A tryptophan on a helix, beside a run of β-strand, marked the site studied on sarcosine oxidase subunit gamma from Hyphomicrobiales. All structures and outcomes described here were computed predictions, untested by experiment.

Target sequence: MLQVLGAPAEVGKSGEIADKYGFSVRKNGPADRFWVADQPVSSGFLPEISAQWPELSVVDQSHGRVRIAIEGDAVEDVLAKGTGIDLANFEVGSATTTLIGHIATHITRIAPDRFELMVLRGFAESLWHDLETMIREFI

Starting minibinder, 94 residues: RSIFAIAYDNGDAEVVGPSFSENGDLDRLAFRIRNPELRERFIEALRSLPSSSRFYPDPDDPDLIRVDNLSSEEADRVLDFLRSAGLDVPRLSR

Structure prediction before any mutation:
Amino acid sequence: MLQVLGAPAEVGKSGEIADKYGFSVRKNGPADRFWVADQPVSSGFLPEISAQWPELSVVDQSHGRVRIAIEGDAVEDVLAKGTGIDLANFEVGSATTTLIGHIATHITRIAPDRFELMVLRGFAESLWHDLETMIREFI
Amino acid sequence: RSIFAIAYDNGDAEVVGPSFSENGDLDRLAFRIRNPELRERFIEALRSLPSSSRFYPDPDDPDLIRVDNLSSEEADRVLDFLRSAGLDVPRLSR
């Protein structure tokens, strides 16, 4: 995953660039986006992007952050145990930063029954275990 | 039939699962190891599992290695192998 920073106007327009290269864009703030893909980027990609769009700062977060997915028909009920987000009104494609338990987590609704969580690497195993506990308590 | 699933992707490896049934049992995991030499060593380590365990490429994603019929202890050993090889993958909760 990449993090894209810059002036809010430049970051807000970066979605067309992300689409060109096959990234999904996740909002993280007016001056901040994540670009997420399932495939690794090539070694020349970051120098190319930085040269072509010098108004953007593109940072490789692939090793600083972990992606955790959770899915299931009752996934809202499971996540509600750990977060105060009104998940019923959190539409597919919506993204925000929240706490799950005490862990700062960027959450995206991927599908009605699937969420993706992005978290700093140092907290990722704790979040993973919290999700397992929340699932087991729900069952 | 699983009612929940989670996945963990740290850029070097992806652990897909555990899947959870209605009674909370783990029944399978899947692994993506992006380093090709480490992936080969992992496949060799999987061959040492009991004959009741099975591993195979995912039919929809051949880079993803699925492993069926793992006990919790076997799943821990597989994840411990990955950690001993330098991959930052999670431990299963108990």

That tryptophan, target W128, lay against binder I6, Y8, P18 and P90. The binder's first strand paired with the target through backbone hydrogen bonds, from A5, A7 and D9 to target E71, A69 and R67. Each mutant was made from the working design, the best binder up to that point.

## Mutant 1: D9→N

The binder with D9→N was a weaker predicted hit than the starting design. This first-strand position lost its charge but kept its backbone hydrogen bond to target R67, so the contacts did not explain the decline.

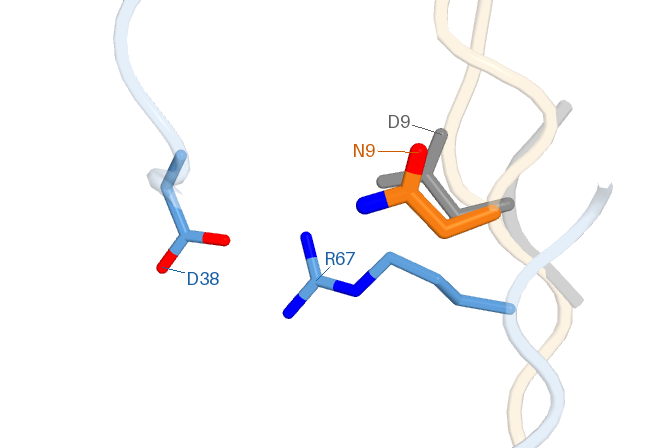
D9→N near target D38 and R67, with the old side chain gray, the new one orange and target residues blue. These views use one predicted model apiece and draw its polar contacts as dashes; only those that persist from model to model count as bonds in the text.

## Mutant 2: A5→I/R34→Q

Carrying A5→I/R34→Q, the modelled complex appeared far less stable than that of the working design. Binder A5 had paired with the backbone of target E71, whereas I5 lay against target W128, L131, E132 and I135, and binder I6 left target I70. Loop position 34 still touched target P40. The first strand may have slipped, although neither substitution was tested alone.

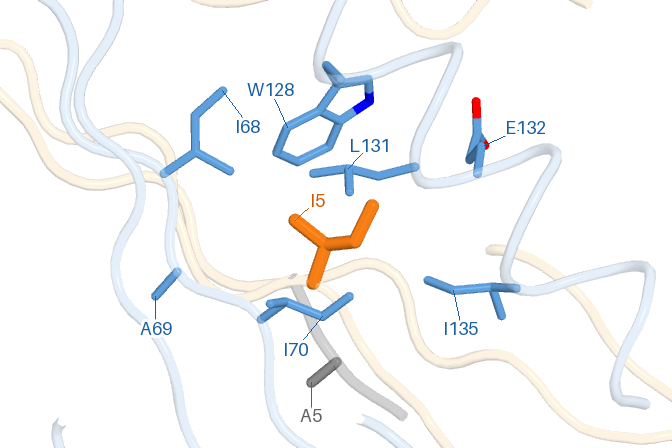
A5→I with target I70, W128, L131, E132 and I135.

## Mutant 3: S21→R

The S21→R mutant was predicted to engage the target far less strongly than the working design did. Either loop side chain only grazed target I139. Binder G24 gained a backbone hydrogen bond to target R136 and binder I6 lost target E132, small changes that left the drop unexplained.

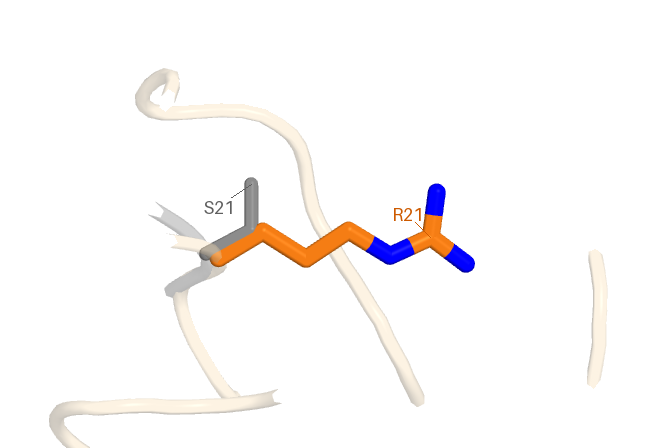
S21→R, with no target residue close enough to draw.

## Mutant 4: I6→P/L92→I

In this binder, I6→P/L92→I sharply reduced predicted binding. P6 kept target W128 but exchanged I70 and E132 for L131 and I135, while loop position 92 stayed peripheral. Binder A5 lost its backbone bond to target E71, and binder F4 lost target F138 and I139. Proline fits β-strands poorly and may have distorted this one, though its effect was not isolated.

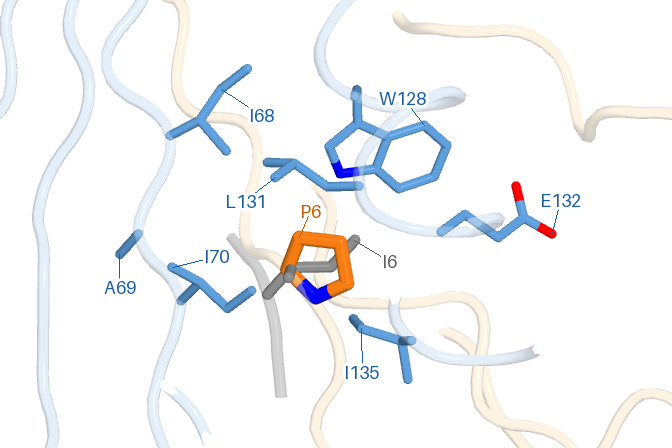
I6→P with target I70, W128, L131, E132 and I135.

## Mutant 5: D88→F

Model output for D88→F indicated impaired binding. The loop aspartate had formed a salt bridge with target R121, whereas phenylalanine rested against target E125. Binder I6 and S93 also lost contacts with target E132. The new packing apparently did not repay the lost charge pair.

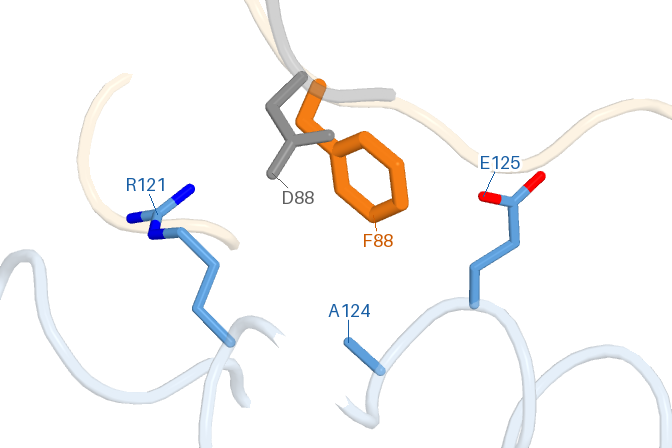
D88→F with target R121, A124 and E125.

## Mutant 6: I6→T

With I6→T applied, binding was expected to fall steeply. Isoleucine had reached from the first strand to target I70, W128 and E132, but the mutant could not be placed reliably. A smaller, polar side chain probably suited this largely hydrophobic patch poorly.

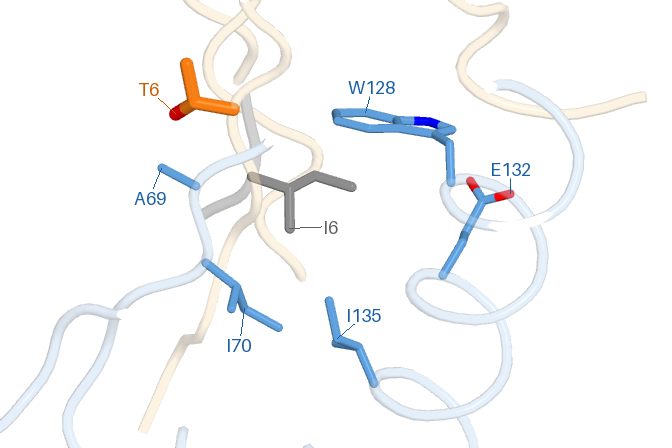
I6→T with target I70, W128 and E132.

## Mutant 7: A7→M

The binder with A7→M was a far weaker predicted hit than the working design. Backbone pairing with target A69 gave way to packing against target V66, I68 and W128. Binder F4 lost target F138 and I139, and binder I6 lost target I70, suggesting that the long methionine pulled the strand out of position.

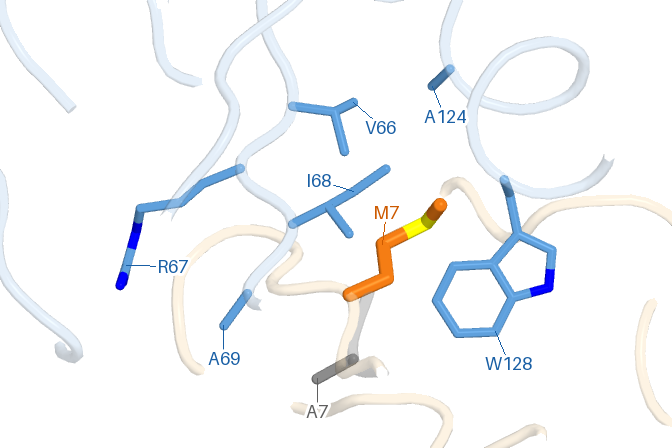
A7→M with target V66, I68, A69 and W128.

## Mutant 8: G17→R

Carrying G17→R, the modelled complex appeared more stable than that of the working design. The second-strand glycine had only brushed target W128, whereas arginine formed a salt bridge with target E132. Binder R94 gained a backbone hydrogen bond to target R136, while binder I6 and P18 lost target E132 and W128, respectively. The new charge pair probably outweighed repulsion from nearby target R136. This mutant became the working design.

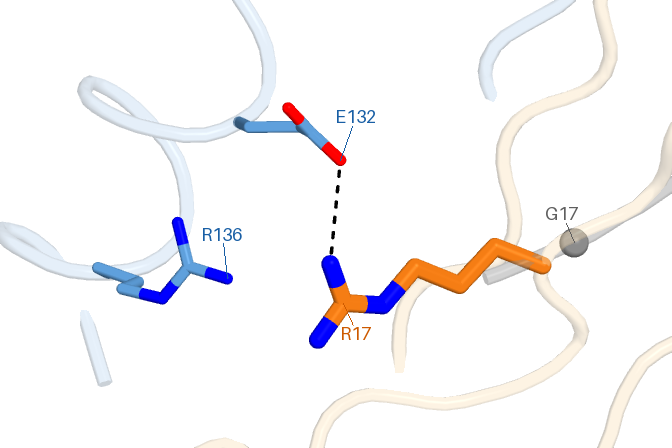
G17→R with target E132 and R136.

## Mutant 9: D88→N/R94→L

The D88→N/R94→L mutant was predicted to engage the target far less strongly than the working design did. These loop residues had supplied the salt bridge to target R121 and a backbone bond to target R136. No dependable binding arrangement emerged, and the lost charge at 88 was a plausible but unisolated cause.

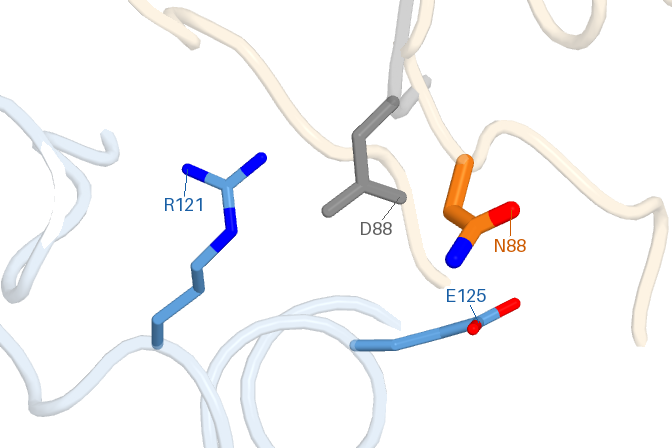
D88→N laid onto the earlier pose, with target R121 and E125.

## Mutant 10: A7→I/L92→A

In this binder, A7→I/L92→A greatly reduced predicted binding. I7 kept the backbone bond to target A69 and added side-chain contact with it, but A92 gave up leucine's packing against target W128. Binder S93 and R94 lost backbone bonds to target E132 and R136, respectively, so a loosened tail may have contributed.

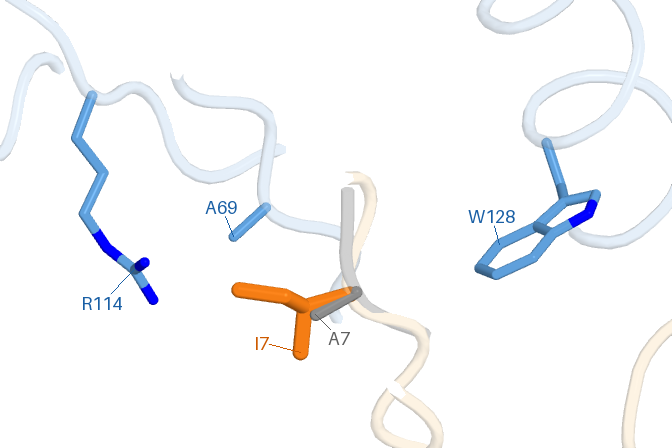
A7→I with target A69, R114 and W128.

## Mutant 11: D88→V

Model output for D88→V indicated severely impaired binding. Valine still touched target R121 but could not form the salt bridge, and binder S93 and R94 again lost backbone bonds. Together with D88→F, this suggested that hydrophobic contact could not replace the negative charge.

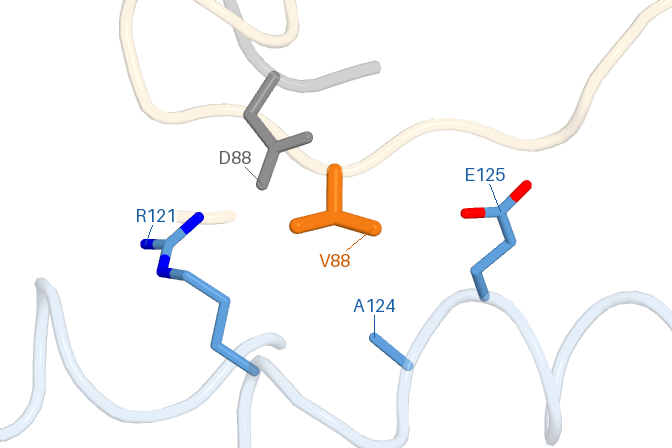
D88→V with target R121, A124 and E125.

## Mutant 12: F4→L/R34→Y

With F4→L/R34→Y applied, binding was expected to drop sharply. Binder F4 had nestled among target G72, A74, V78, I135, F138 and I139, while binder R34 had touched target P40 and bonded to the backbone of target D38. The mutant's placement was uncertain. Leucine may have underfilled the pocket, but the two loop substitutions could not be separated.

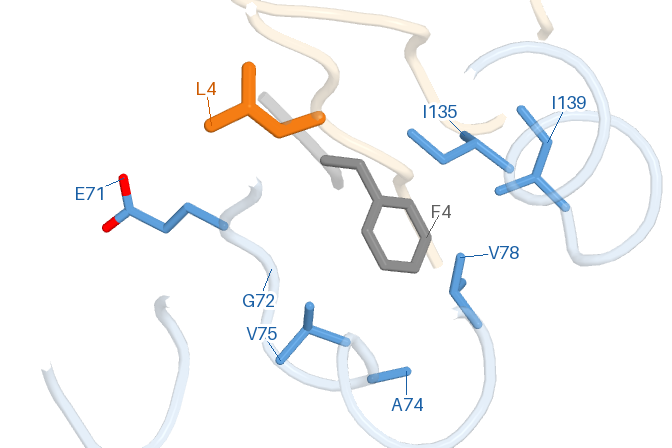
F4→L laid onto the earlier pose, with target G72, A74, V78, I135 and I139.

## Mutant 13: I6→L

The binder with I6→L was a predicted hit comparable to the working design. Leucine kept target I70 and W128 and added L131, E132 and I135. The position apparently tolerated another aliphatic residue of the same size, but broader contact brought no clear gain, and I6 was retained.

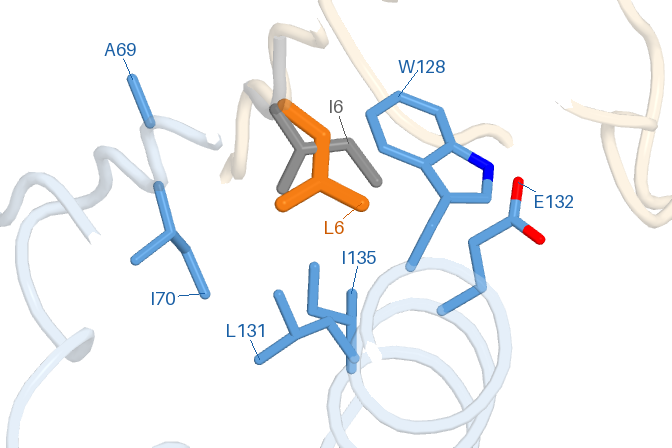
I6→L with target I70, W128, L131, E132 and I135.

## Mutant 14: D88→Y/S93→R

Carrying D88→Y/S93→R, the modelled complex appeared far less stable than that of the working design. Y88 lost the bridge to target R121 and only skimmed target W128. Serine's hydrogen bonds to target E132 and R136 vanished, and R93 found no steady partner. The binder shifted, with its I3 meeting target V75, V78 and I135 and its F4 leaving target G72 and A74, perhaps because both polar anchors were gone.

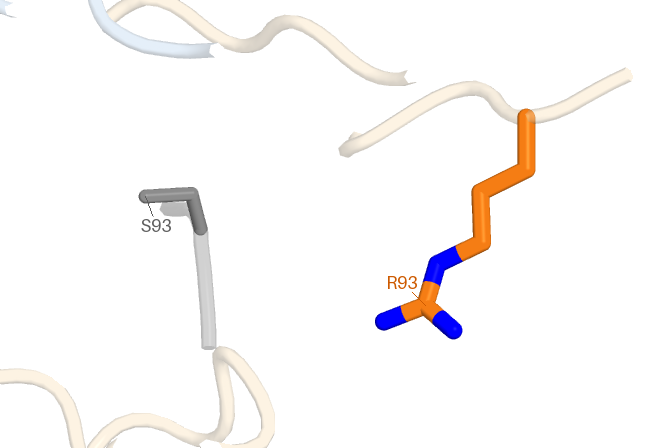
S93→R with the old binder laid onto the new pose and no target residue close enough to draw.

## Mutant 15: I3→L/Y8→H

The I3→L/Y8→H mutant was predicted to engage the target far less strongly than the working design did, and its position was unresolved. Binder I3 had been a marginal loop contact, whereas first-strand Y8 had covered target V66, I68, A124 and W128. The smaller, more polar histidine was the likelier cause, though it was not tested alone.

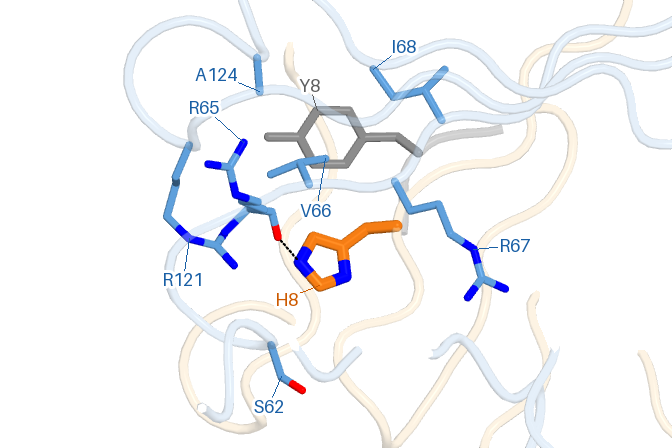
Y8→H with target V66, I68, R121 and A124.

## Mutant 16: N10→Q/D88→P

In this binder, N10→Q/D88→P strongly reduced predicted binding, leaving no trustworthy arrangement. First-strand N10 had made only glancing contact with target S62, V66 and R121. Proline removed the charge that paired with target R121 and may have strained the loop, but a contribution from glutamine could not be excluded.

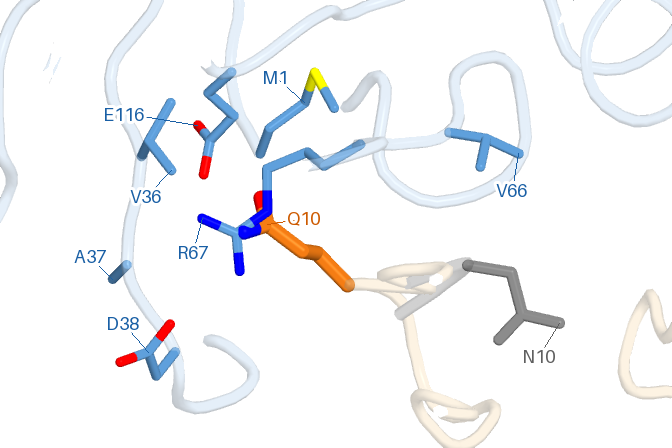
N10→Q laid onto the earlier pose, with target D38, V66 and R67.

## Mutant 17: A7→V

Model output for A7→V indicated impaired binding. Valine preserved the backbone bond to target A69 and also leaned against it, yet binder L92 lost target W128 and binder R94 lost its bond to target R136. As with methionine, hydrophobic bulk here seemed to cost contacts elsewhere.

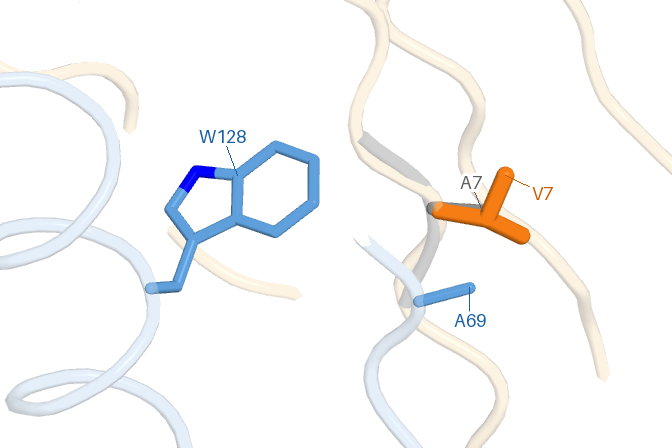
A7→V with target A69 and W128.

## Mutant 18: A7→S/D9→R

With A7→S/D9→R applied, binding was expected to rise. Both positions kept their backbone bonds, to target A69 and R67. In the working design, D9 had formed a salt bridge with target R67, whereas R9 bridged to target D38, bonded to its backbone and lay along target R67 despite their like charges. Binder G11 gained backbone pairing with target S62, and binder S2 lost a bond to target D73. The contacts pointed to arginine, but neither substitution was isolated. Both entered the working design.

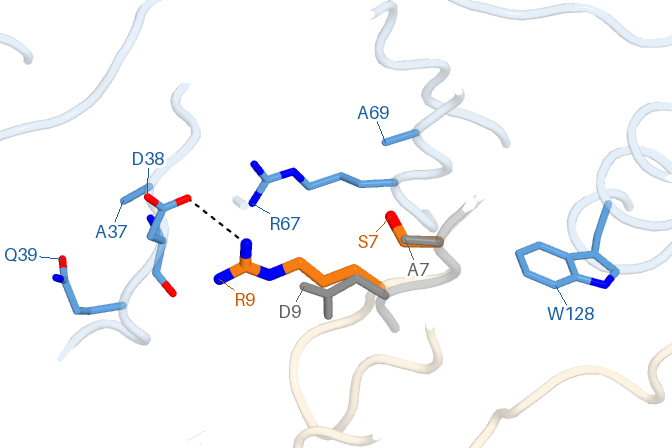
A7→S/D9→R with target D38, R67, A69 and W128.

## Mutant 19: Y8→T

The binder with Y8→T was a far weaker predicted hit than the working design. Threonine kept target W128 and bonded to the backbone of target R67, but gave up target V66, I68 and A124. Binder R9 lost its bonds to the backbones of target D38 and R67, and binder I6 left target I70. The large ring had probably helped seat the whole strand.

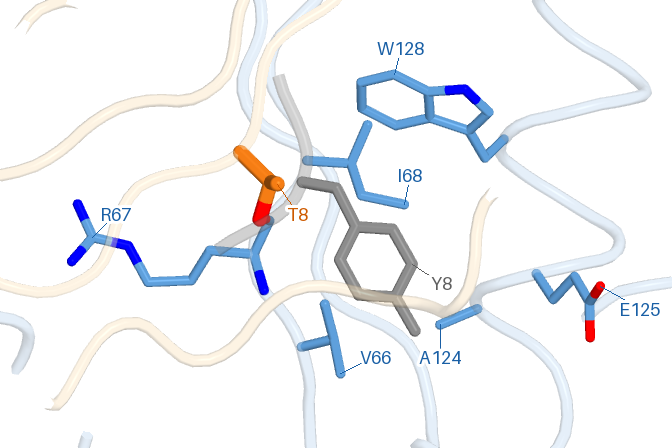
Y8→T with target V66, R67, I68, A124 and W128.

## The final design

The best design was mutant 18, which carried A7→S/D9→R/G17→R relative to the start. It was predicted to be far better than the starting binder, and its interface was modelled with confidence.

Final sequence: RSIFAISYRNGDAEVVRPSFSENGDLDRLAFRIRNPELRERFIEALRSLPSSSRFYPDPDDPDLIRVDNLSSEEADRVLDFLRSAGLDVPRLSR

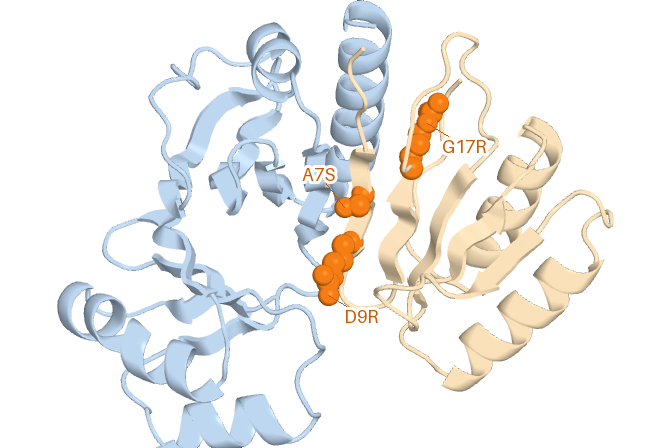
The final complex, with the target pale blue, the binder pale orange and side chains that differ from the start as orange spheres.

The predictions favored a binder whose positions 5, 7, 9 and 11 paired with the backbone of target E71, A69, R67 and S62. Hydrophobic side chains alternated with these bonds: phenylalanine at 4 in the pocket around target V78 and I135, isoleucine or leucine at 6 against target I70 and W128, and tyrosine at 8 across target V66, I68, A124 and W128.

Around this core, the predictions favored complementary charges, with binder R9 facing target D38, binder R17 facing target E132 and binder D88 facing target R121. The best design also kept small residues at 5 and 7, and hydrogen bonds from binder R91 and S93 to the target helix. Changes to avoid, on these predictions, were hydrophobic bulk at 7, a small polar residue at 6 or 8, arginine at 21, loss of the acid at 88 and, less certainly, proline in the first strand.